Designing a minibinder against TagF

A phenylalanine sits in a loop of our target, right beside an aspartate, offering a greasy ring on a surface crowded with charges. The target is TagF from Ruegeria, a protein associated with the type VI secretion system, and we approach it with a helical minibinder of 64 residues.

Here is the target: MTGFFGKLPSHGDFVARSLVSGVRGYLDRWLSQGLALALRDGVPWPQRGARGLLQSPAGPLAILVLPSRDTPGRVFPLTACAMGVSDRQGVDEWADQVFPLLSQAASNGANLEELAANLGPITLPPSATPLDPPLLWSDERQPGHPDSYFSAS

And here is the starting binder: MPFDLDDLDDDDRRFFLDTYEDRAKDYRKEHGEDASEDEVYERYKGFMNEFLAALRRLARRRRQ

Co-folded model of the target and the binder:
Amino acid sequence: MTGFFGKLPSHGDFVARSLVSGVRGYLDRWLSQGLALALRDGVPWPQRGARGLLQSPAGPLAILVLPSRDTPGRVFPLTACAMGVSDRQGVDEWADQVFPLLSQAASNGANLEELAANLGPITLPPSATPLDPPLLWSDERQPGHPDSYFSAS
Amino acid sequence: MPFDLDDLDDDDRRFFLDTYEDRAKDYRKEHGEDASEDEVYERYKGFMNEFLAALRRLARRRRQ
């Protein structure tokens, strides 16, 4: 089950669907203090999104984070998430399935119920050797602690 | 204004205020359009203090 949180150009407010209780608030705090600031400052963004595993109060989750904005133009990322852990291949396979849907929504807007219905069936594959959150990576960068992701460049 | 923003440049101050307004709007959607400014502040003061600290760290990094 894949849910989402953030902003997209078809809506004036934050949007969220299919999130486990407590995850929206956690993502809001985590993004606002990190990747949302990087996005606001114009840091180059990976073409296929920032990807990772986080530790939320509701359990670990995988994320895919894309640049976005609301209708007035206020910048805030659009984030998809799925509860659980996996290895890098599992998270990347999940993210590659999510990316075309999330990217279309961030670029052009979306009907939220339709986006939720299309994302919902996409699941994070289990792994016998899962990575240990928190980690962030992209196609160009190996998994590392989120604090070092933007400071190492 | 319950936050001291005097050390922020105009762009960062505007970003801070927009961030707070977004959460005030979220709060009122959930708890009623008549929710007071004090209710919003009490709900989000911790969040906004952490955000302000992160914003200040980034601003210092940009000056170096």

That phenylalanine is the target's F14. Its loop neighbors at the site include K7, D13, D70 and R74, and alongside runs a helical stretch bearing R24, D28, R29, S32, Q33, L37, R40 and D41. The binder meets this surface with two helices.

Every structure here, and every verdict on whether binding goes up, goes down or stays put, comes from computation rather than measurement. Each candidate is built on the best design so far, which we call the reference, and compared with it. The swaps are always in the binder.

1. For the binder carrying E50S, association with the target is predicted to be strongly disfavored relative to the reference. E50, on the second helix, donates or accepts a hydrogen bond at the target's Q33. Serine is much shorter and uncharged, and with it the binder finds no convincing placement on the target. We therefore have no new contacts to inspect, and cannot pin the loss on that bond. We keep the starting design.

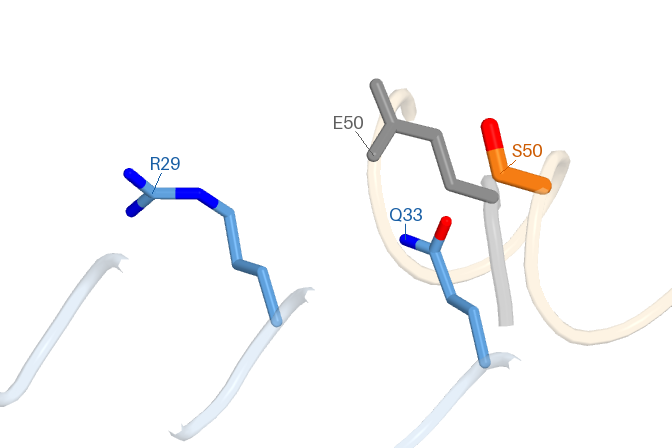
The E50S swap near the target's R29 and Q33, with the old side chain in gray, the new one in orange and target residues in blue. Each close-up shows one of several predicted models, with close polar atoms joined by dashes; the text counts only contacts that most of the models share.

2. Carrying F47N, the modelled complex appears far less stable than the reference. F47, also on the second helix, lies against the target's D28, R29 and S32. Those are polar residues, but their carbon atoms offer a surface that a flat ring can cover. With asparagine there is again no reliable bound arrangement, plausibly because a small amide cannot supply that coverage. F47 stays.

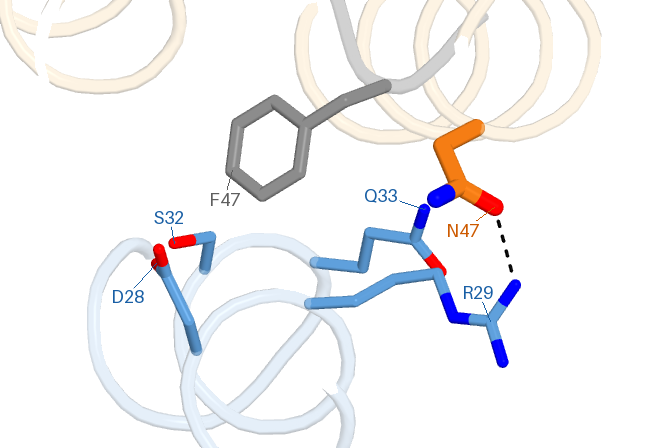
The F47N swap with the target's D28, R29, S32 and Q33.

3. The predicted outcome of F15Y is a gain in binding. On the first helix, F15 rests against the target's L37 and R40, and tyrosine does the same. Its added hydroxyl may suit the border between a leucine and a charged arginine, though no new hydrogen bond appears. Elsewhere, the binder's K25 loses its bond to the backbone of the target's G12, and the binder's D26 leaves the target's F14. The contacts do not really explain the gain, but this candidate becomes the reference.

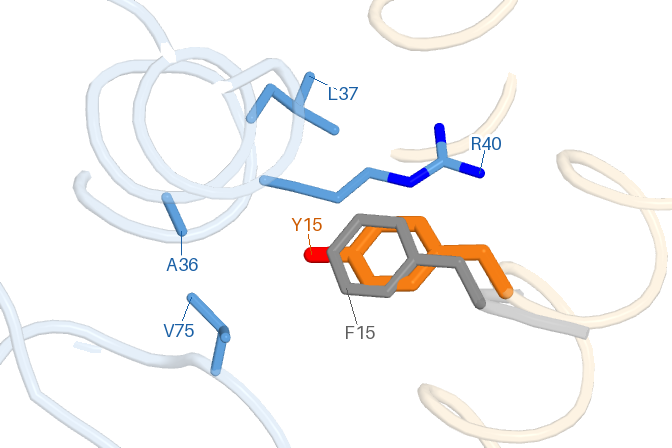
The F15Y swap with the target's A36, L37, R40 and V75.

4. We modify the binder through R23Y, and its predicted affinity falls sharply. Look at what this first-helix arginine does: it leans on the target's F14, forms a salt bridge with D28 and hydrogen bonds to S32. Tyrosine has neither the charge nor the flexibility of arginine, and the complex can no longer be modelled with confidence. The likely reading is that a rigid, neutral ring cannot do those jobs together. R23 stays.

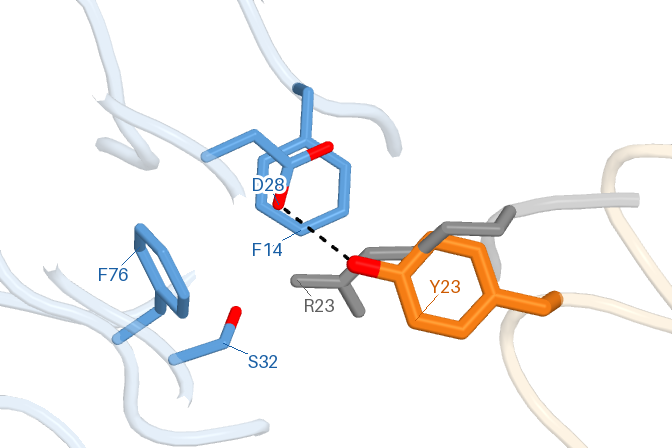
The R23Y swap with the target's F14, D28, S32 and F76.

5. For the binder carrying E50A, predicted association is on par with the reference. In the current model, E50 pairs with the target's R29 as well as bonding to Q33, whereas alanine only grazes Q33. So those polar contacts seem dispensable. Why, then, does serine fare so badly? Alanine favors a helix more than serine does, and the two are tested on different references, but the contacts leave the question open. With nothing gained, we keep E50.

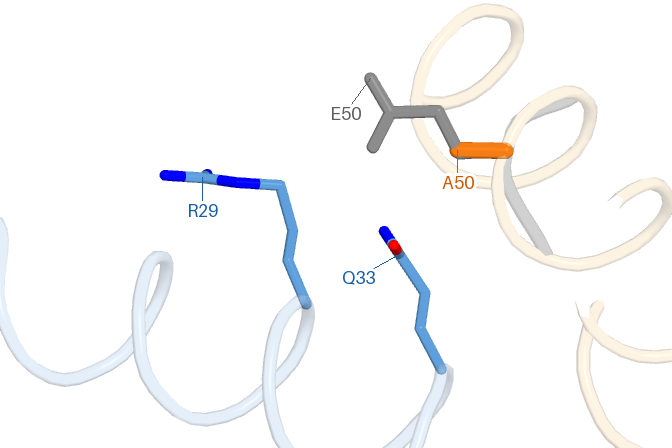
The E50A swap with the target's R29 and Q33.

6. Carrying D12E, the modelled complex appears as stable as the reference. D12, on the first helix, forms a salt bridge with the target's R40. The longer glutamate keeps the charge but hardly reaches a contact with R40, while the binder's K25 regains its bond to the target's G12 backbone. Either the changes offset each other or this salt bridge contributes little. The swap is not carried forward.

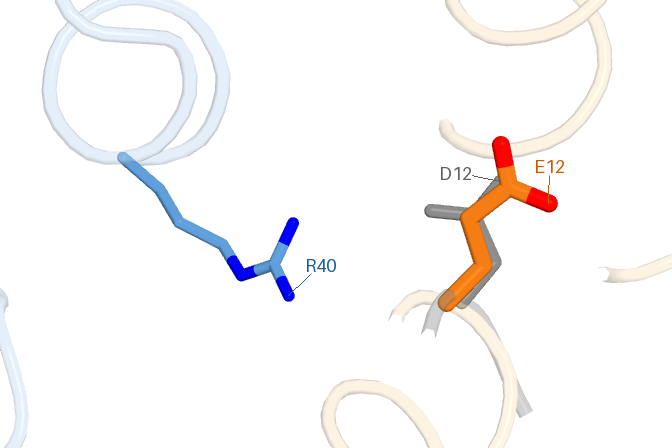
The D12E swap beside the target's R40.

7. The predicted outcome of R43A together with L58R is a gain in binding. Both are on the second helix, and position 43 makes no lasting contact with the target before or after. L58 simply rests against the target's D41, a greasy side chain beside an acid. R58 forms a salt bridge with D41, lies along L37 and A38, and hydrogen bonds to the backbone of F150. That better chemical match is a tempting explanation, but the swaps come together and we cannot divide the credit. Both enter the reference.

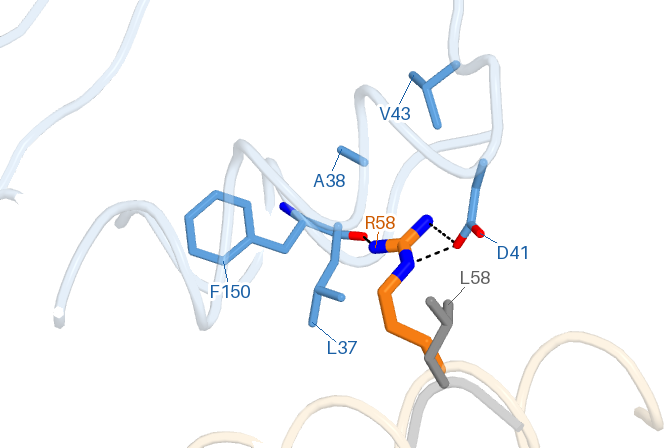
The L58R swap with the target's L37, A38, D41, V43 and F150.

8. With the binder modified through D22L, predicted affinity drops steeply. D22, on the first helix, makes salt bridges with the target's K7 and R74 and touches F14. Leucine keeps the F14 contact but offers the basic residues no polar partner. The binder's K25 also moves away from the similarly charged R74, evidently without rescuing matters. We can infer that touching the ring is not enough at this position. The reference is unchanged.

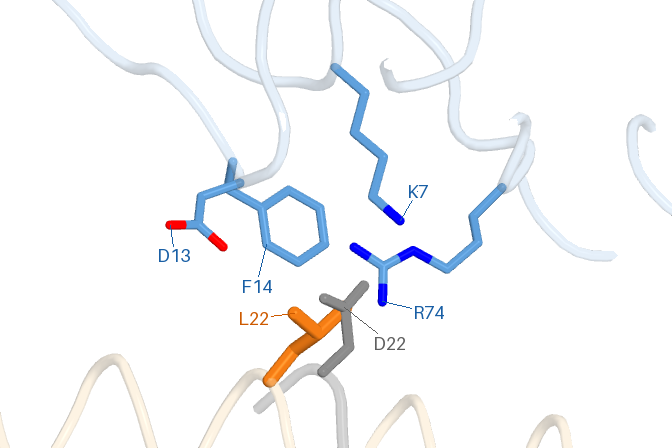
The D22L swap with the target's K7, D13, F14 and R74.

9. For the binder carrying Y15W, association is predicted to be heavily disfavored. Tryptophan still lies against the target's R40, but trades L37 for V75. The binder's L55 picks up contact with L37, and its D11 loses a backbone hydrogen bond to R40. This suggests that the larger ring sits differently and disturbs its neighborhood, so being aromatic is not sufficient. Y15 stays.

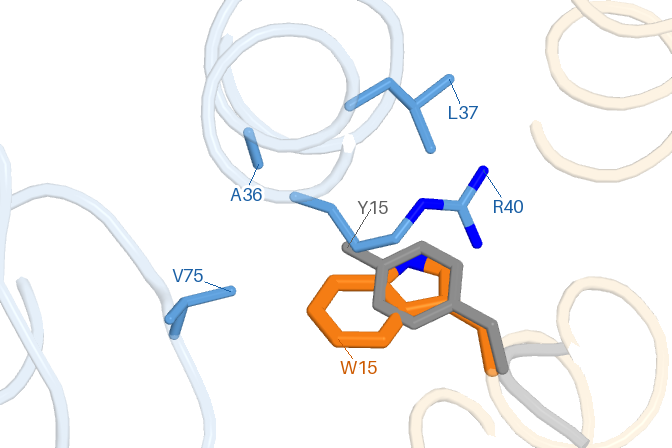
The Y15W swap with the target's A36, L37, R40 and V75.

10. Carrying Y15D and D26Y, the modelled complex appears much less stable. Aspartate at 15 gives up the ring's packing against the target's L37 and R40, and merely brushes R40 and R74. Tyrosine at 26 replaces a salt bridge to the target's R24 with a hydrogen bond and packing. The binder's D11 and D12 both lose their hold on R40, although its R58 settles closer against D41. The region around R40 seems to loosen, but either swap could be responsible, and we keep neither.

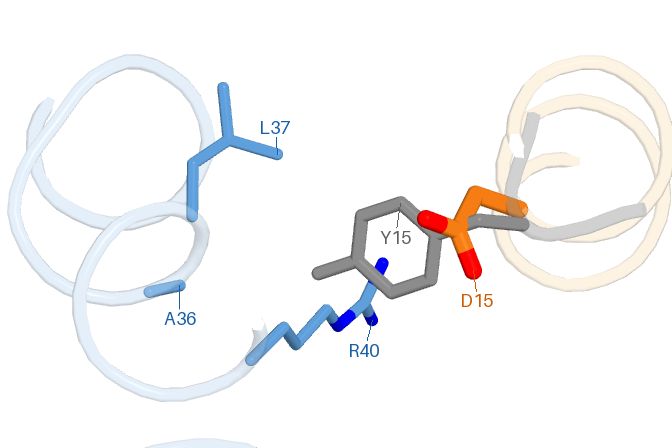
The Y15D swap with the target's A36, L37 and R40.

11. The predicted outcome of D22E is a gain in binding. Glutamate preserves the salt bridges to the target's K7 and R74, and its packing shifts from F14 to R74. It also sits near the target's D70, another negative charge. The extra methylene probably lets it lie along the arginine while its tip stays engaged, and glutamate is generally more comfortable in a helix than aspartate. This is our new reference.

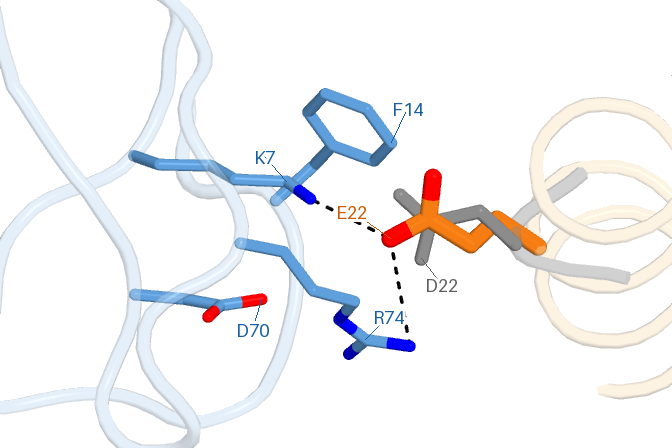
The D22E swap with the target's K7, F14, D70 and R74.

12. We modify the binder through F47Q, and its predicted affinity falls. Glutamine hydrogen bonds to the target's D28 and still lies against R29, but the contact with S32 is gone. It retains part of the ring's footprint, which may be why the loss is more moderate than with asparagine on the starting design. Still, the new hydrogen bond does not appear to repay the lost packing. F47 stays.

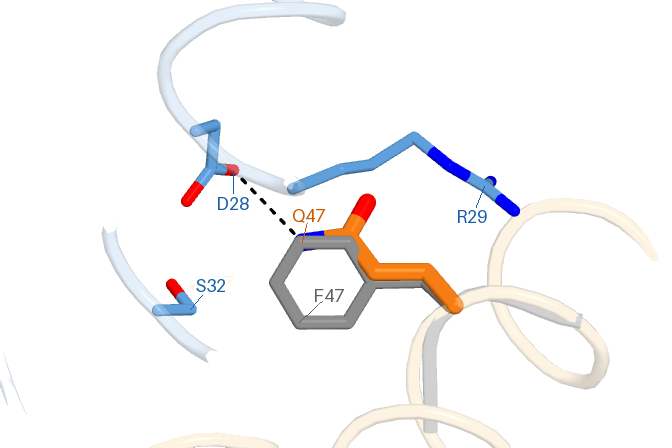
The F47Q swap with the target's D28, R29 and S32.

13. For the binder carrying F47D, predicted association is far less favorable than for the reference. You might expect an acid to pair with the target's R29, but aspartate makes only glancing contact with R29 and Q33. The binder's R23 also slips off the target's F14, and its E50 loses the bond to Q33. A short side chain, negatively charged near the target's D28, seems a poor substitute for the ring. We set it aside.

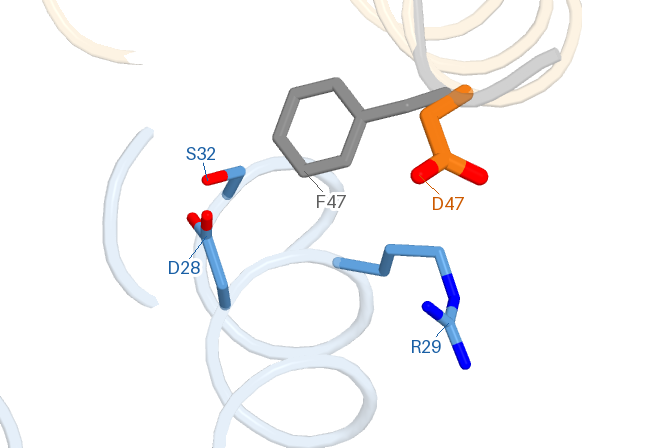
The F47D swap with the target's D28, R29 and S32.

14. Carrying E22Q, the modelled complex appears just as stable as the reference. Glutamine still lies along the target's R74 and hydrogen bonds to K7. The salt bridges disappear, but so does the awkward pairing of negative charges with the target's D70, and those effects may cancel. Taken with leucine, this suggests that the position needs a polar tip that can engage K7, with the charge itself optional. We retain E22.

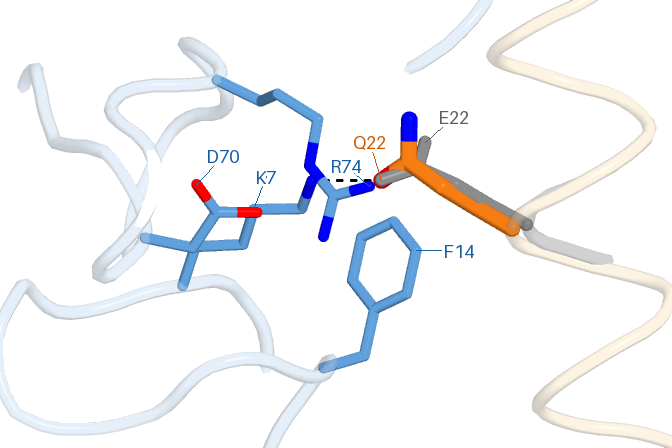
The E22Q swap with the target's K7, F14, D70 and R74.

15. The predicted outcome of F47R is a large loss of binding. Arginine could in principle pair with the target's D28, yet it only skims G25, D28 and R29. Repulsion from R29 may contribute. More simply, like the other replacements here, it seems unable to reproduce the ring's broad contact. The reference stands.

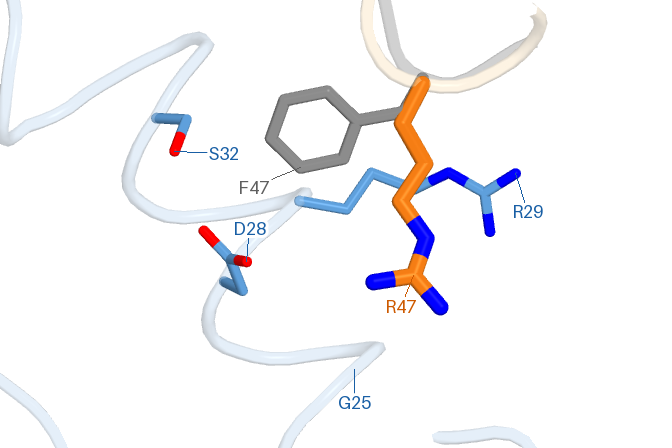
The F47R swap with the target's G25, D28, R29 and S32.

16. With the binder modified through Y15D and F47R, predicted affinity falls a long way. We remove a ring from each helix, one facing the target's L37 and R40 and the other facing D28, R29 and S32, and no trustworthy bound structure emerges. F47R already produces a large loss alone, so we learn little about Y15D itself. Neither is kept.

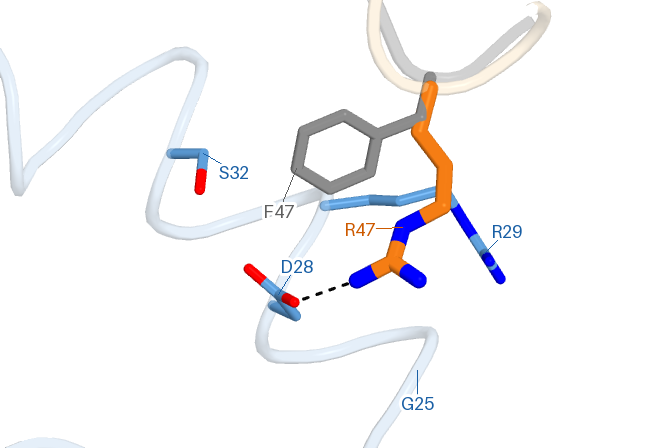
The F47R swap of this pair, with the target's G25, D28, R29 and S32.

17. For the binder carrying D12E and Y15E, association is predicted to be disfavored. E15 forms a salt bridge with the target's R40, but gives up the ring's packing, and E12 no longer holds on to R40. The binder's D11 loses its backbone bond to R40, and its R58 leaves the target's L37 as L55 moves in. D12E alone is neutral on an earlier reference, which points toward Y15E, though that swap is never tested by itself. We keep neither.

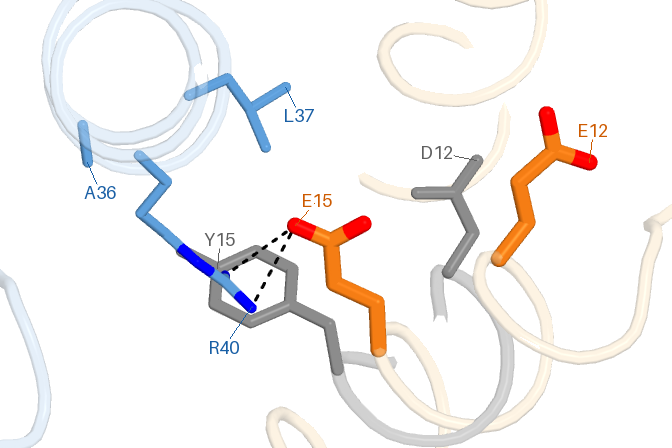
The Y15E and D12E swaps with the target's A36, L37 and R40.

The best design overall is therefore candidate 11, carrying F15Y, D22E, R43A and L58R. It is predicted to bind far better than the starting design, and its interface is modelled with confidence.

Here is its sequence: MPFDLDDLDDDDRRYFLDTYEERAKDYRKEHGEDASEDEVYEAYKGFMNEFLAALRRRARRRRQ

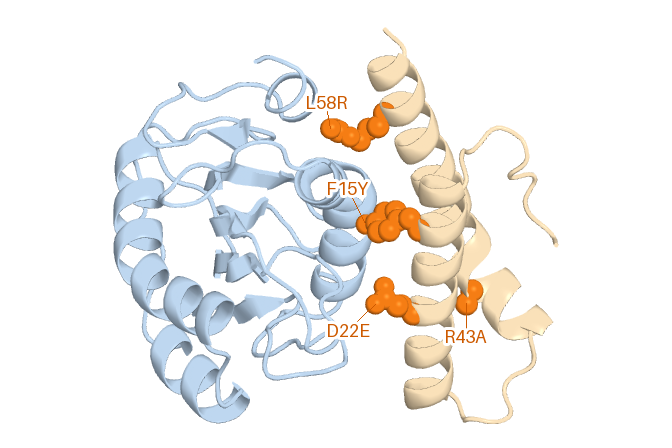
The final complex, with the target in pale blue, the binder in pale orange and the side chains that differ from the start as orange spheres.

So what does this target want? The predictions favor a ring on each binder helix: phenylalanine at 47 across the target's D28, R29 and S32, and tyrosine at 15 against L37 and R40. Between them, they favor arginine at 23, linking the target's F14, D28 and S32, and a long polar side chain at 22, glutamate or glutamine, reaching K7 and lying along R74. Arginine at 58 looks well matched to the target's D41, with the caveat that it is only tested alongside R43A. The binder's F51 and A54 add packing, and its D26, K29 and R62 add salt bridges, though none is varied on its own. Position 12 tolerates glutamate, and position 50 tolerates alanine.

The predictions argue against polar or charged replacements at 47, tryptophan at 15, leucine at 22, tyrosine at 23 and serine at 50. Acids at 15 also fare poorly, though always in company with another swap. Above all, on this highly charged surface, they favor keeping a well-seated ring over trading it for a possible hydrogen bond or salt bridge.